Designing a helical minibinder for a Dysgonomonas PepSY-like protein

This site asks one small binder to satisfy two kinds of surface: a greasy helical stretch, and a sheet where aromatic rings lie among polar and charged groups. Covering the first must not leave polar groups on the second buried without partners. The target is a putative beta-lactamase-inhibitor-like PepSY-like domain-containing protein from Dysgonomonas, possibly a single domain of it. All structures here are modeled, so every effect on binding is a prediction and none is a measurement.

Target sequence: MKRLLFLFLALSLVTGAFAGRWGRMTEIKANDLPQASKNIISKYFKGLSNVSFAGEWPDNYGVHLNGDYKLNFYKDGSLKEAEAKYKSLPMGILKELPREVHSYIESKYGKWSLKEVEVKRTRIEVELENGNLEAKLKFDRSGKLLKEKIDD

Starting binder: MTEEQKKVQEAMKQLLSDLQNQTFSEEELKAAAAQIKDLFERMDKDDLKNQYLMGQILKAFAKQLQ

Co-folded model of the target and the binder:
Amino acid sequence: MKRLLFLFLALSLVTGAFAGRWGRMTEIKANDLPQASKNIISKYFKGLSNVSFAGEWPDNYGVHLNGDYKLNFYKDGSLKEAEAKYKSLPMGILKELPREVHSYIESKYGKWSLKEVEVKRTRIEVELENGNLEAKLKFDRSGKLLKEKIDD
Amino acid sequence: MTEEQKKVQEAMKQLLSDLQNQTFSEEELKAAAAQIKDLFERMDKDDLKNQYLMGQILKAFAKQLQ
């Protein structure tokens, strides 16, 4: 009994904070996603048939797509985060952001690979790469550029 | 998805099914704990299905203890 409990506690330490977050996820069907989320997947990722996994947490939705794209949505279905592991995110997804963000990125980074988009309460963050270069941009929610950094 | 990650995910599905459908002995739980640690170390932590499966596995393991 004590040794088994110790094994479980050791597993919890090895696996980190998953006891809270990962255990609260429920699996859902792609069609159970909010309509706004389904619209985004249809517009930019070729439809719900490309959803390989969909999960629901108390505060958000997570979606894994064919091609190893990962999306996260707020409960109202609006985009919270999009992330690419390999191929660029479709540049069109930037149309979910203020026009100024989309225009700026397309103008300066149109040939770069779009790796991550995150829509926070006060900021929009975008990450792009080109070869060994990585660009990280921060905008306010109206689309004004706040910070831009390019690292090797 | 790589072939290694497919094997890891399939093993997690099987382990979860076993934990949910049988009562494990103390020796089986020791073996399961070792398997959980191995699968966690090998799995892609950013894969949502892996996160889901591991979360369910740990809940089912804990349920076997009490």

Initially, the binder's helix 2 and the end of helix 3 lie against the target's helical stretch. The loop between them and the start of helix 3 reach the target's Trp22 and sheet. Every mutation is in the binder, and each variant is built on the running best and compared with it.

Variant 1. M43W, in the loop, with F61I, in helix 3, ranks lower. Trp43 meets the target's Phe18 instead of Trp22, while the smaller Ile61 keeps the target's Phe8 but loses Leu11. The binder's Phe40 also leaves Trp22, so poorer coverage of that ring may contribute.

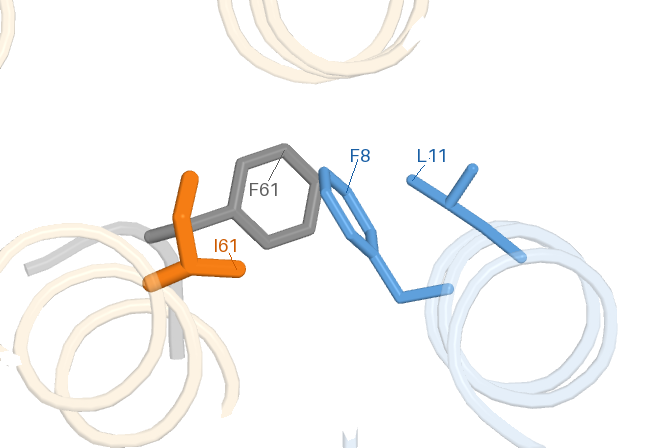
F61I beside target Phe8 and Leu11, with the old side chain gray, the new one orange and target residues blue. Only one of the repeated predictions is pictured each time, with dashes for its possible hydrogen bonds; the discussion ignores those that don't recur across predictions.

Variant 2. Y52L, K59N and F61W, all in helix 3, underperform in silico. Leu52 lacks tyrosine's reach to the target's Thr26, and Asn59 keeps the hydrogen bond to the target's Gly23 backbone without lysine's packing. The binder's Asp44 also loses its salt bridge to the target's Lys85. These losses may outweigh Trp61's added contact with the target's Leu7.

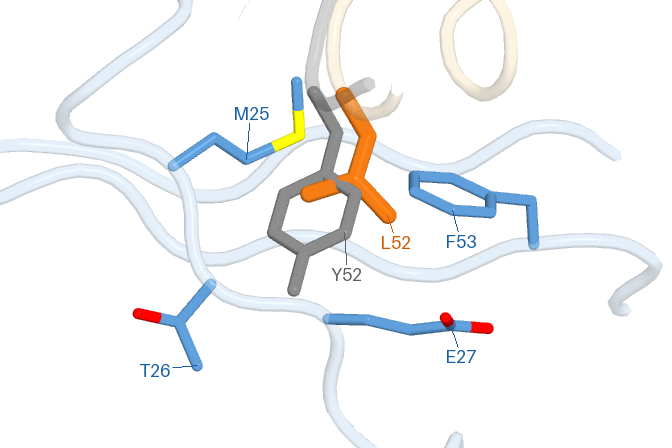
Y52L with target Met25, Thr26, Glu27 and Phe53.

Variant 3. For E26Q in helix 2 and D44Y in the loop, the predicted effect is negative. Gln26 still touches the target's Leu4. Tyr44 hydrogen-bonds to the target's Asp68, and the Lys85 salt bridge passes to the binder's Asp46, which loses its backbone bond to the target's Lys70. The binder's Phe40 and Met43 both shift from the target's Trp22 to Phe18, suggesting a costly rearrangement.

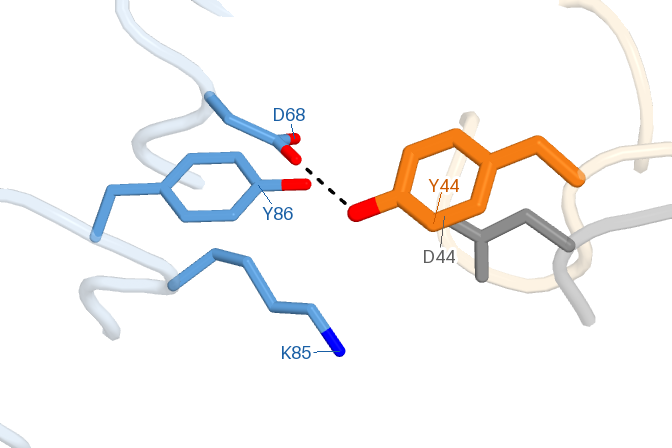
D44Y with target Asp68, Lys85 and Tyr86.

Variant 4. E26K, with the loop mutations D46P and D47E, ranks far lower. The model cannot place this binder reliably, so new contacts are unknown. Previously, Glu26 touched the target's Leu4, Asp46 bonded to Lys70 through its backbone, and Asp47 grazed His64. Proline restricts the backbone and could distort this loop, though the charge reversal may also matter.

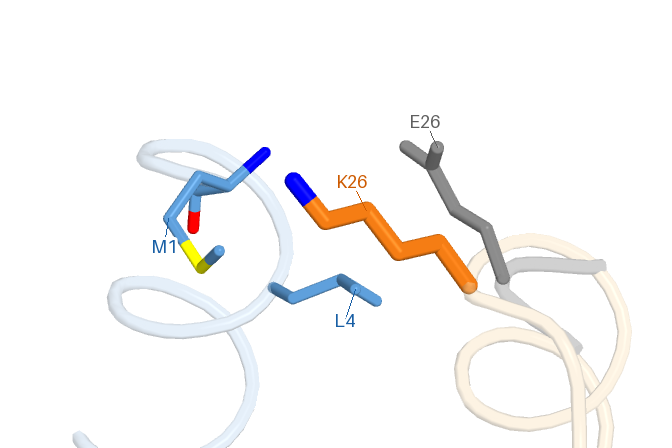
E26K overlaid on the earlier design's pose, with target Met1 and Leu4.

Variant 5. K30E in helix 2, with Q51Y and L58R in helix 3, is predicted to be very harmful. No trustworthy complex emerges. Lys30 had rested on the target's Leu7, Gln51 had hydrogen-bonded to Trp22, and Leu58 had covered Thr15. Arginine's charge seems ill suited to such greasy surroundings, but any of these mutations could be responsible.

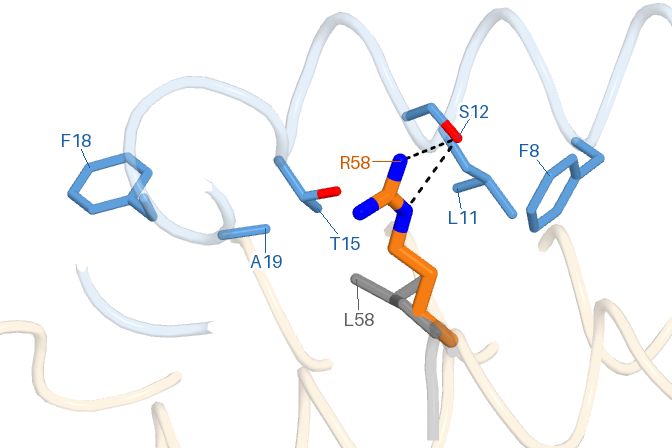
L58R with target Phe8, Leu11, Ser12, Thr15, Phe18 and Ala19.

Variant 6. A33M in helix 2 with L58F outperforms in silico, and both are carried forward. Where alanine touched the target's Leu7 and Leu11, Met33 spans Leu4, Leu7 and Phe8. Phe58 trades the target's Thr15 for Phe8, Leu11, Ser12 and Ala19. Larger nonpolar side chains plausibly cover this helix more fully, despite some contacts lost by neighbors.

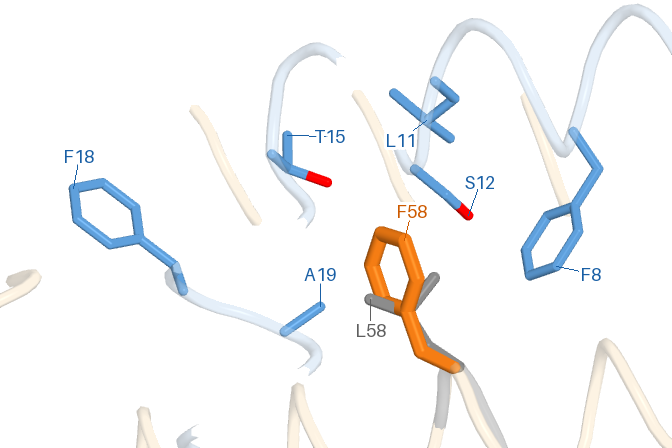
L58F with target Phe8, Leu11, Ser12, Thr15, Phe18 and Ala19.

Variant 7. L29E in helix 2 with K59T is inferior by the score. Glu29 still meets the target's Leu4, but now brings a carboxylate to a hydrocarbon surface. Short Thr59 loses both the packing and the hydrogen bond that lysine made at the target's Gly23. Either change could explain the drop.

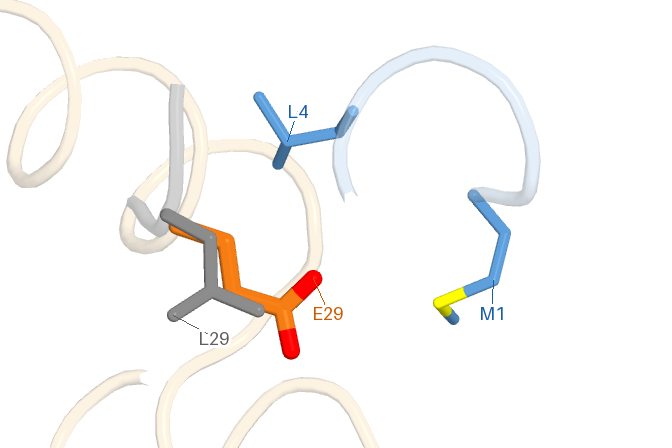
L29E with target Met1 and Leu4.

Variant 8. The loop mutation K45I, with K49M and A62N in helix 3, is predicted to be harmful. Ile45 packs against the target's Phe18 and Trp22, where lysine only brushed Trp22, and Met49 retains Phe53. Asn62, however, hardly reaches the target's Phe8, which alanine covered. A polar amide may fit poorly there, although contacts gained elsewhere leave the explanation uncertain.

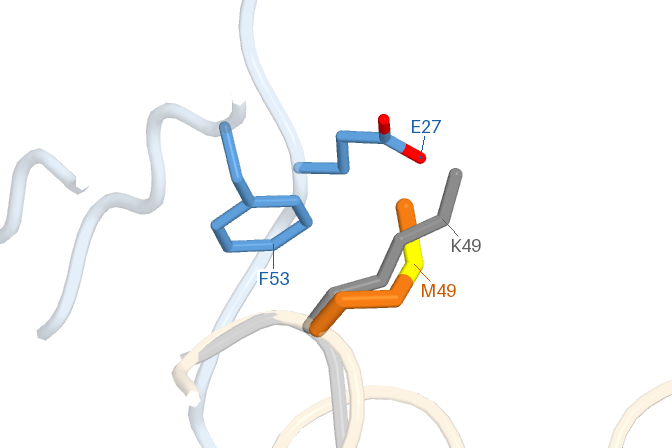
K49M with target Glu27 and Phe53.

Variant 9. K45N, with L48I and Y52M in helix 3, ranks much lower. Its binding arrangement is unresolved. Lys45 had little contact, but Leu48 lay across the target's sheet at Phe53, Gly62 to His64 and Lys70, and Tyr52 covered Met25 to Glu27 and Phe53. Branching closer to the backbone at 48 and removing the ring at 52 may disturb both footholds.

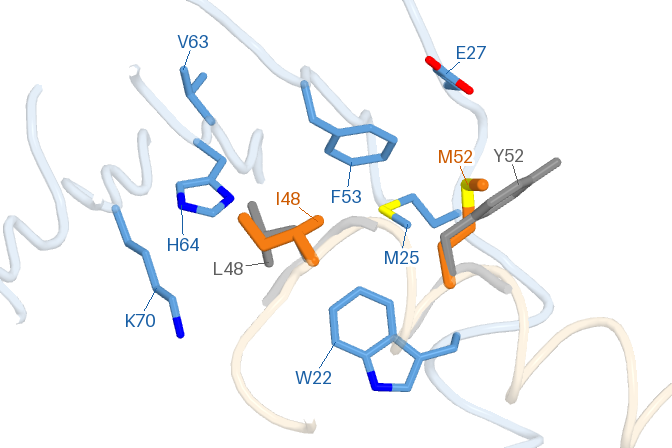
L48I and Y52M with target Trp22, Met25, Glu27, Phe53, Val63, His64 and Lys70.

Variant 10. F40L in helix 2 with D47N is superior by the score, and the pair joins the running best. Leu40 keeps the target's Thr15 and Trp22 while exchanging Phe18 for Leu11. Neutral Asn47 settles against the target's His64, which aspartate only grazed, and the binder's Lys45 now packs on Trp22. The gain may reflect a closer fit around the loop.

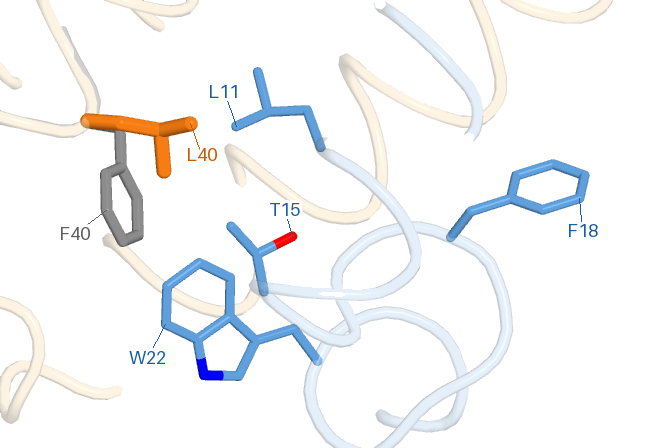
F40L with target Leu11, Thr15, Phe18 and Trp22.

Variant 11. D46T, L48F and K49Q are predicted to be helpful, and all are kept. Thr46 preserves the backbone bond to the target's Lys70, and Gln49 stays on Phe53. Phe48 retains leucine's partners, adds the target's Trp57 and Asn72, and makes a backbone hydrogen bond to His64. The binder's Met1 also gains a backbone bond to the target's Asp68. A flat ring spreading over the sheet is an appealing explanation, though not separately tested.

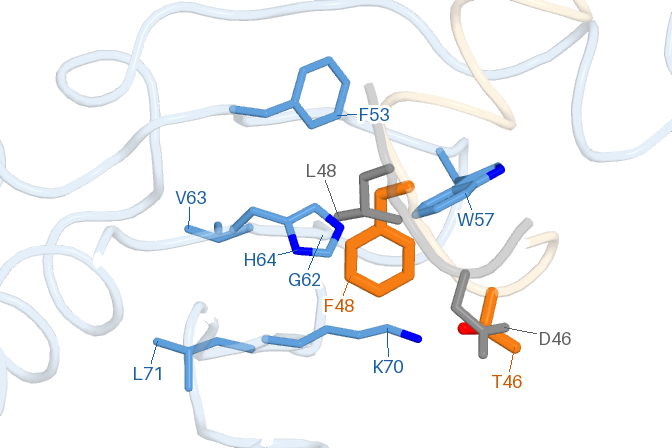
L48F and D46T with target Phe53, Trp57, Gly62, Val63, His64, Lys70 and Leu71.

Variant 12. With K30E and M43N, the predicted effect is strongly negative. No dependable placement is found. Lys30 only skimmed the target's Leu4, whereas Met43 lay on Trp22, whose ring a short polar asparagine would probably cover badly. Yet K30E also appears in variant 5, so it remains a suspect.

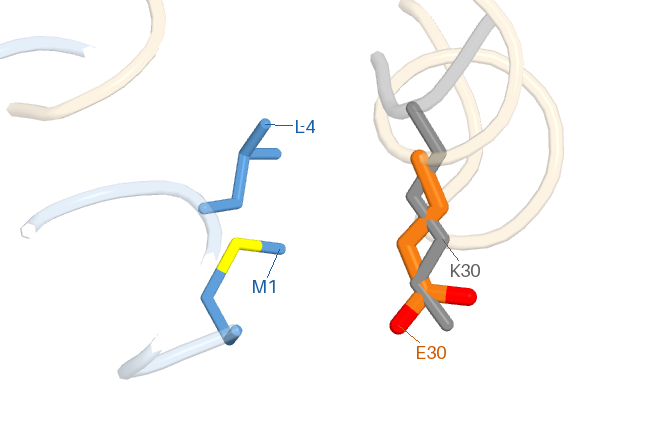
K30E overlaid on the earlier design's pose, with target Met1 and Leu4.

Variant 13. K7E in helix 1 with K37Q in helix 2 is predicted to be harmless, ranking about level, and is not adopted. Position 7 has no lasting target contact with either charge. Gln37 packs on the target's Leu7 and Leu11, where lysine just grazed Leu11, so extra contact need not improve a design.

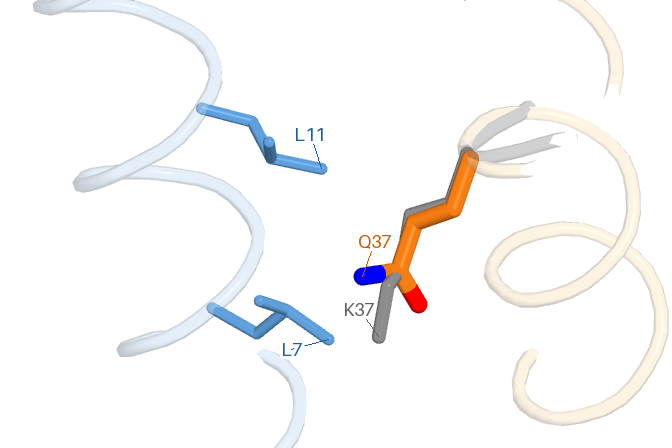
K37Q with target Leu7 and Leu11.

Variant 14. L29I, K45R and Y52L underperform badly in silico. The modeled complex is too uncertain to read. Leu29 had only brushed the target's Met1 and Leu4, while Lys45 packed on Trp22 and Tyr52 covered Met25 to Glu27 and Phe53. Losing the tyrosine may matter, as in variants 2 and 9, but it never changes alone.

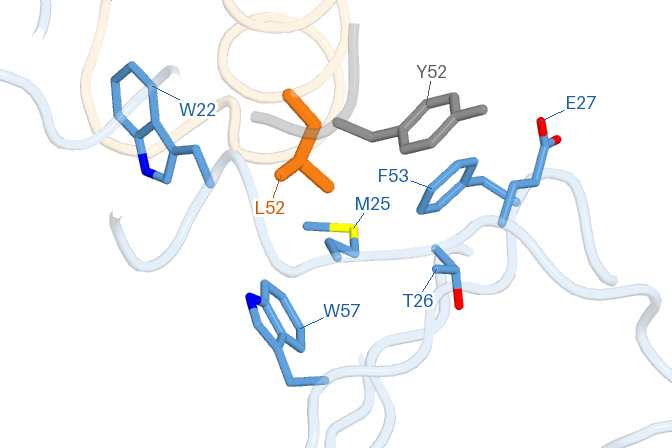
Y52L overlaid on the earlier design's pose, with target Trp22, Met25, Thr26, Glu27, Phe53 and Trp57.

Variant 15. M43Q, with Q56E in helix 3, is far inferior by the score. Here the binder has no convincing position on the target. Gln56 scarcely touched the target's Met25, but Met43 covered Trp22. Glutamine has similar length and a polar tip, so methionine's nonpolar character may be what counts, unless the new charge at 56 is responsible.

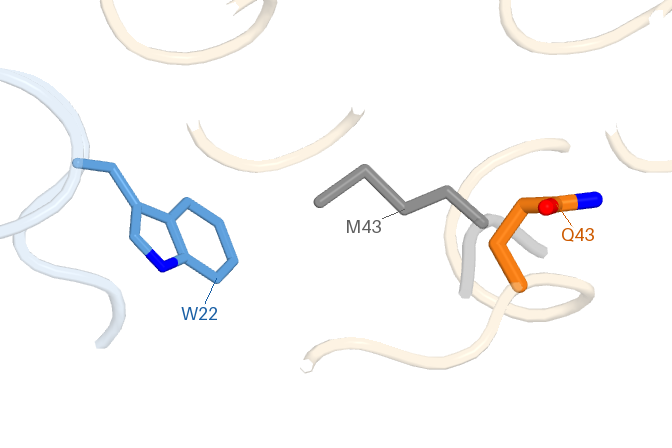
M43Q overlaid on the earlier design's pose, with target Trp22.

Variant 16. M33V with F48Q ranks far lower. Val33 keeps the target's Leu7 but loses Leu4 and Phe8. Gln48 hydrogen-bonds to the target's Asn72 and the backbones of Val63 and Leu71, yet gives up Trp57 and His64. The binder's Thr46 also loses its bond to the target's Lys70. The new hydrogen bonds apparently cannot repay the combined losses.

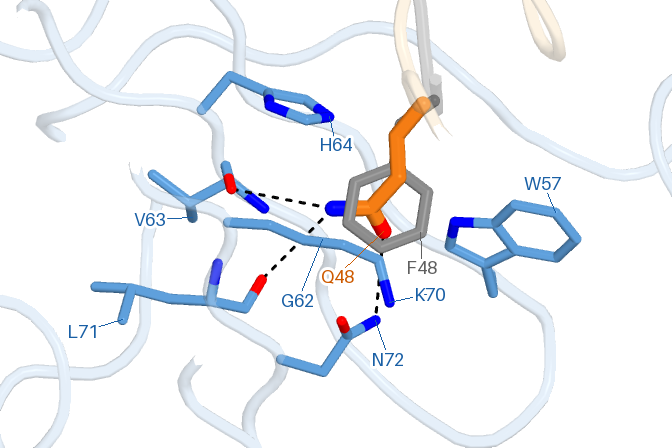
F48Q with target Trp57, Gly62, Val63, His64, Lys70, Leu71 and Asn72.

Variant 17. Q51L, Y52F and K59P are predicted to be severely harmful. Leu51 remains on the target's Trp22, though the binder's Lys45 leaves it. Phe52, lacking the hydroxyl, loses the target's Thr26. Pro59 keeps the target's Phe18 but loses the packing and hydrogen bond at Gly23. Proline may also bend helix 3, which could account for so large a drop.

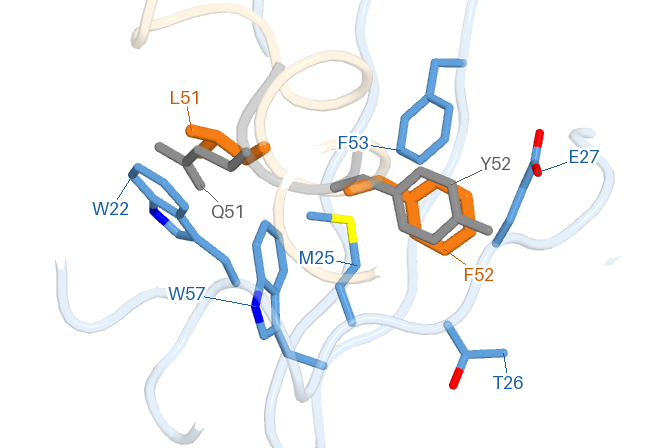
Y52F and Q51L with target Trp22, Met25, Thr26, Glu27, Phe53 and Trp57.

Variant 18. I36V in helix 2 with F58Y underperforms by a wide margin in silico. The model offers no credible binding geometry. Ile36 only grazed the target's Leu11, while Phe58 nestled among Phe8, Leu11, Ser12, Ala17 and Phe18. An added hydroxyl might be crowded or left unpaired there, although trimming Ile36 could also loosen the binder's own packing.

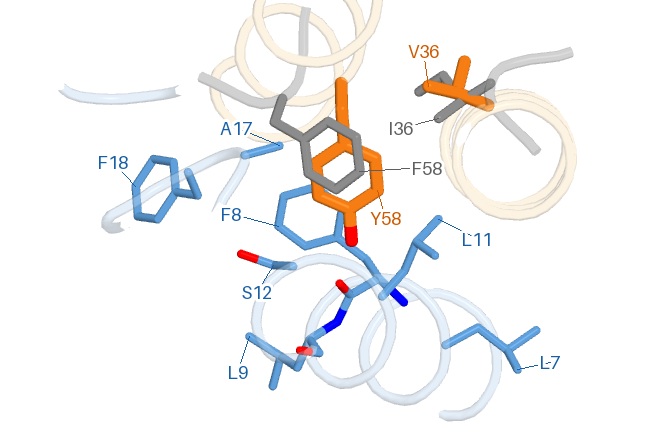
F58Y and I36V overlaid on the earlier design's pose, with target Leu7, Phe8, Leu9, Leu11, Ser12, Ala17 and Phe18.

The overall best is variant 11, carrying A33M, F40L, D46T, D47N, L48F, K49Q and L58F. It ranks far higher than the start, and its interface is predicted with confidence.

Final binder: MTEEQKKVQEAMKQLLSDLQNQTFSEEELKAAMAQIKDLLERMDKTNFQNQYLMGQIFKAFAKQLQ

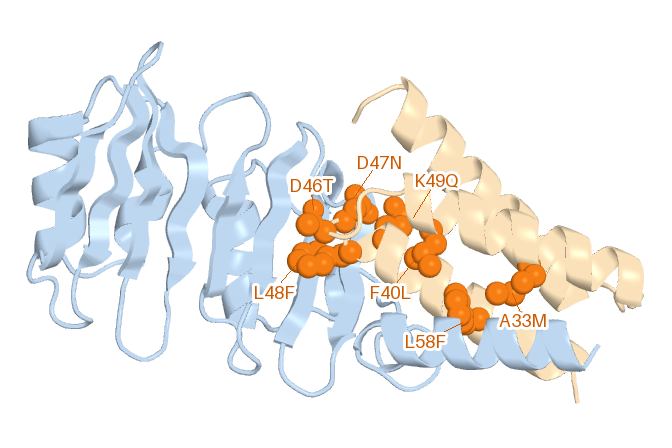
The final complex, with the target pale blue, the binder pale orange and side chains that differ from the start as orange spheres.

Because mutations come in groups, preferences at single positions are inferences. Along the target's greasy helix, the predictions favor nonpolar cover: long Met33, aromatic Phe58 and Phe61, and small Ala62 around the target's Phe8. Beside the target's Trp22, they favor the binder's Leu40 and flexible, nonpolar Met43.

On the target's sheet, the predictions favor a broad ring at binder position 48, with Tyr52 bridging to the target's Met25 to Glu27. Polar contacts complete the fit: the binder's Thr46 backbone bonds to the target's Lys70, neutral Asn47 rests on His64, and long Lys59 reaches the Gly23 backbone.

The predictions argue against polar or charged replacements at binder positions 29, 43, 48, 58 and 62, proline at 46 or 59, glutamate at 30, and shorter side chains at 33, 52 or 59.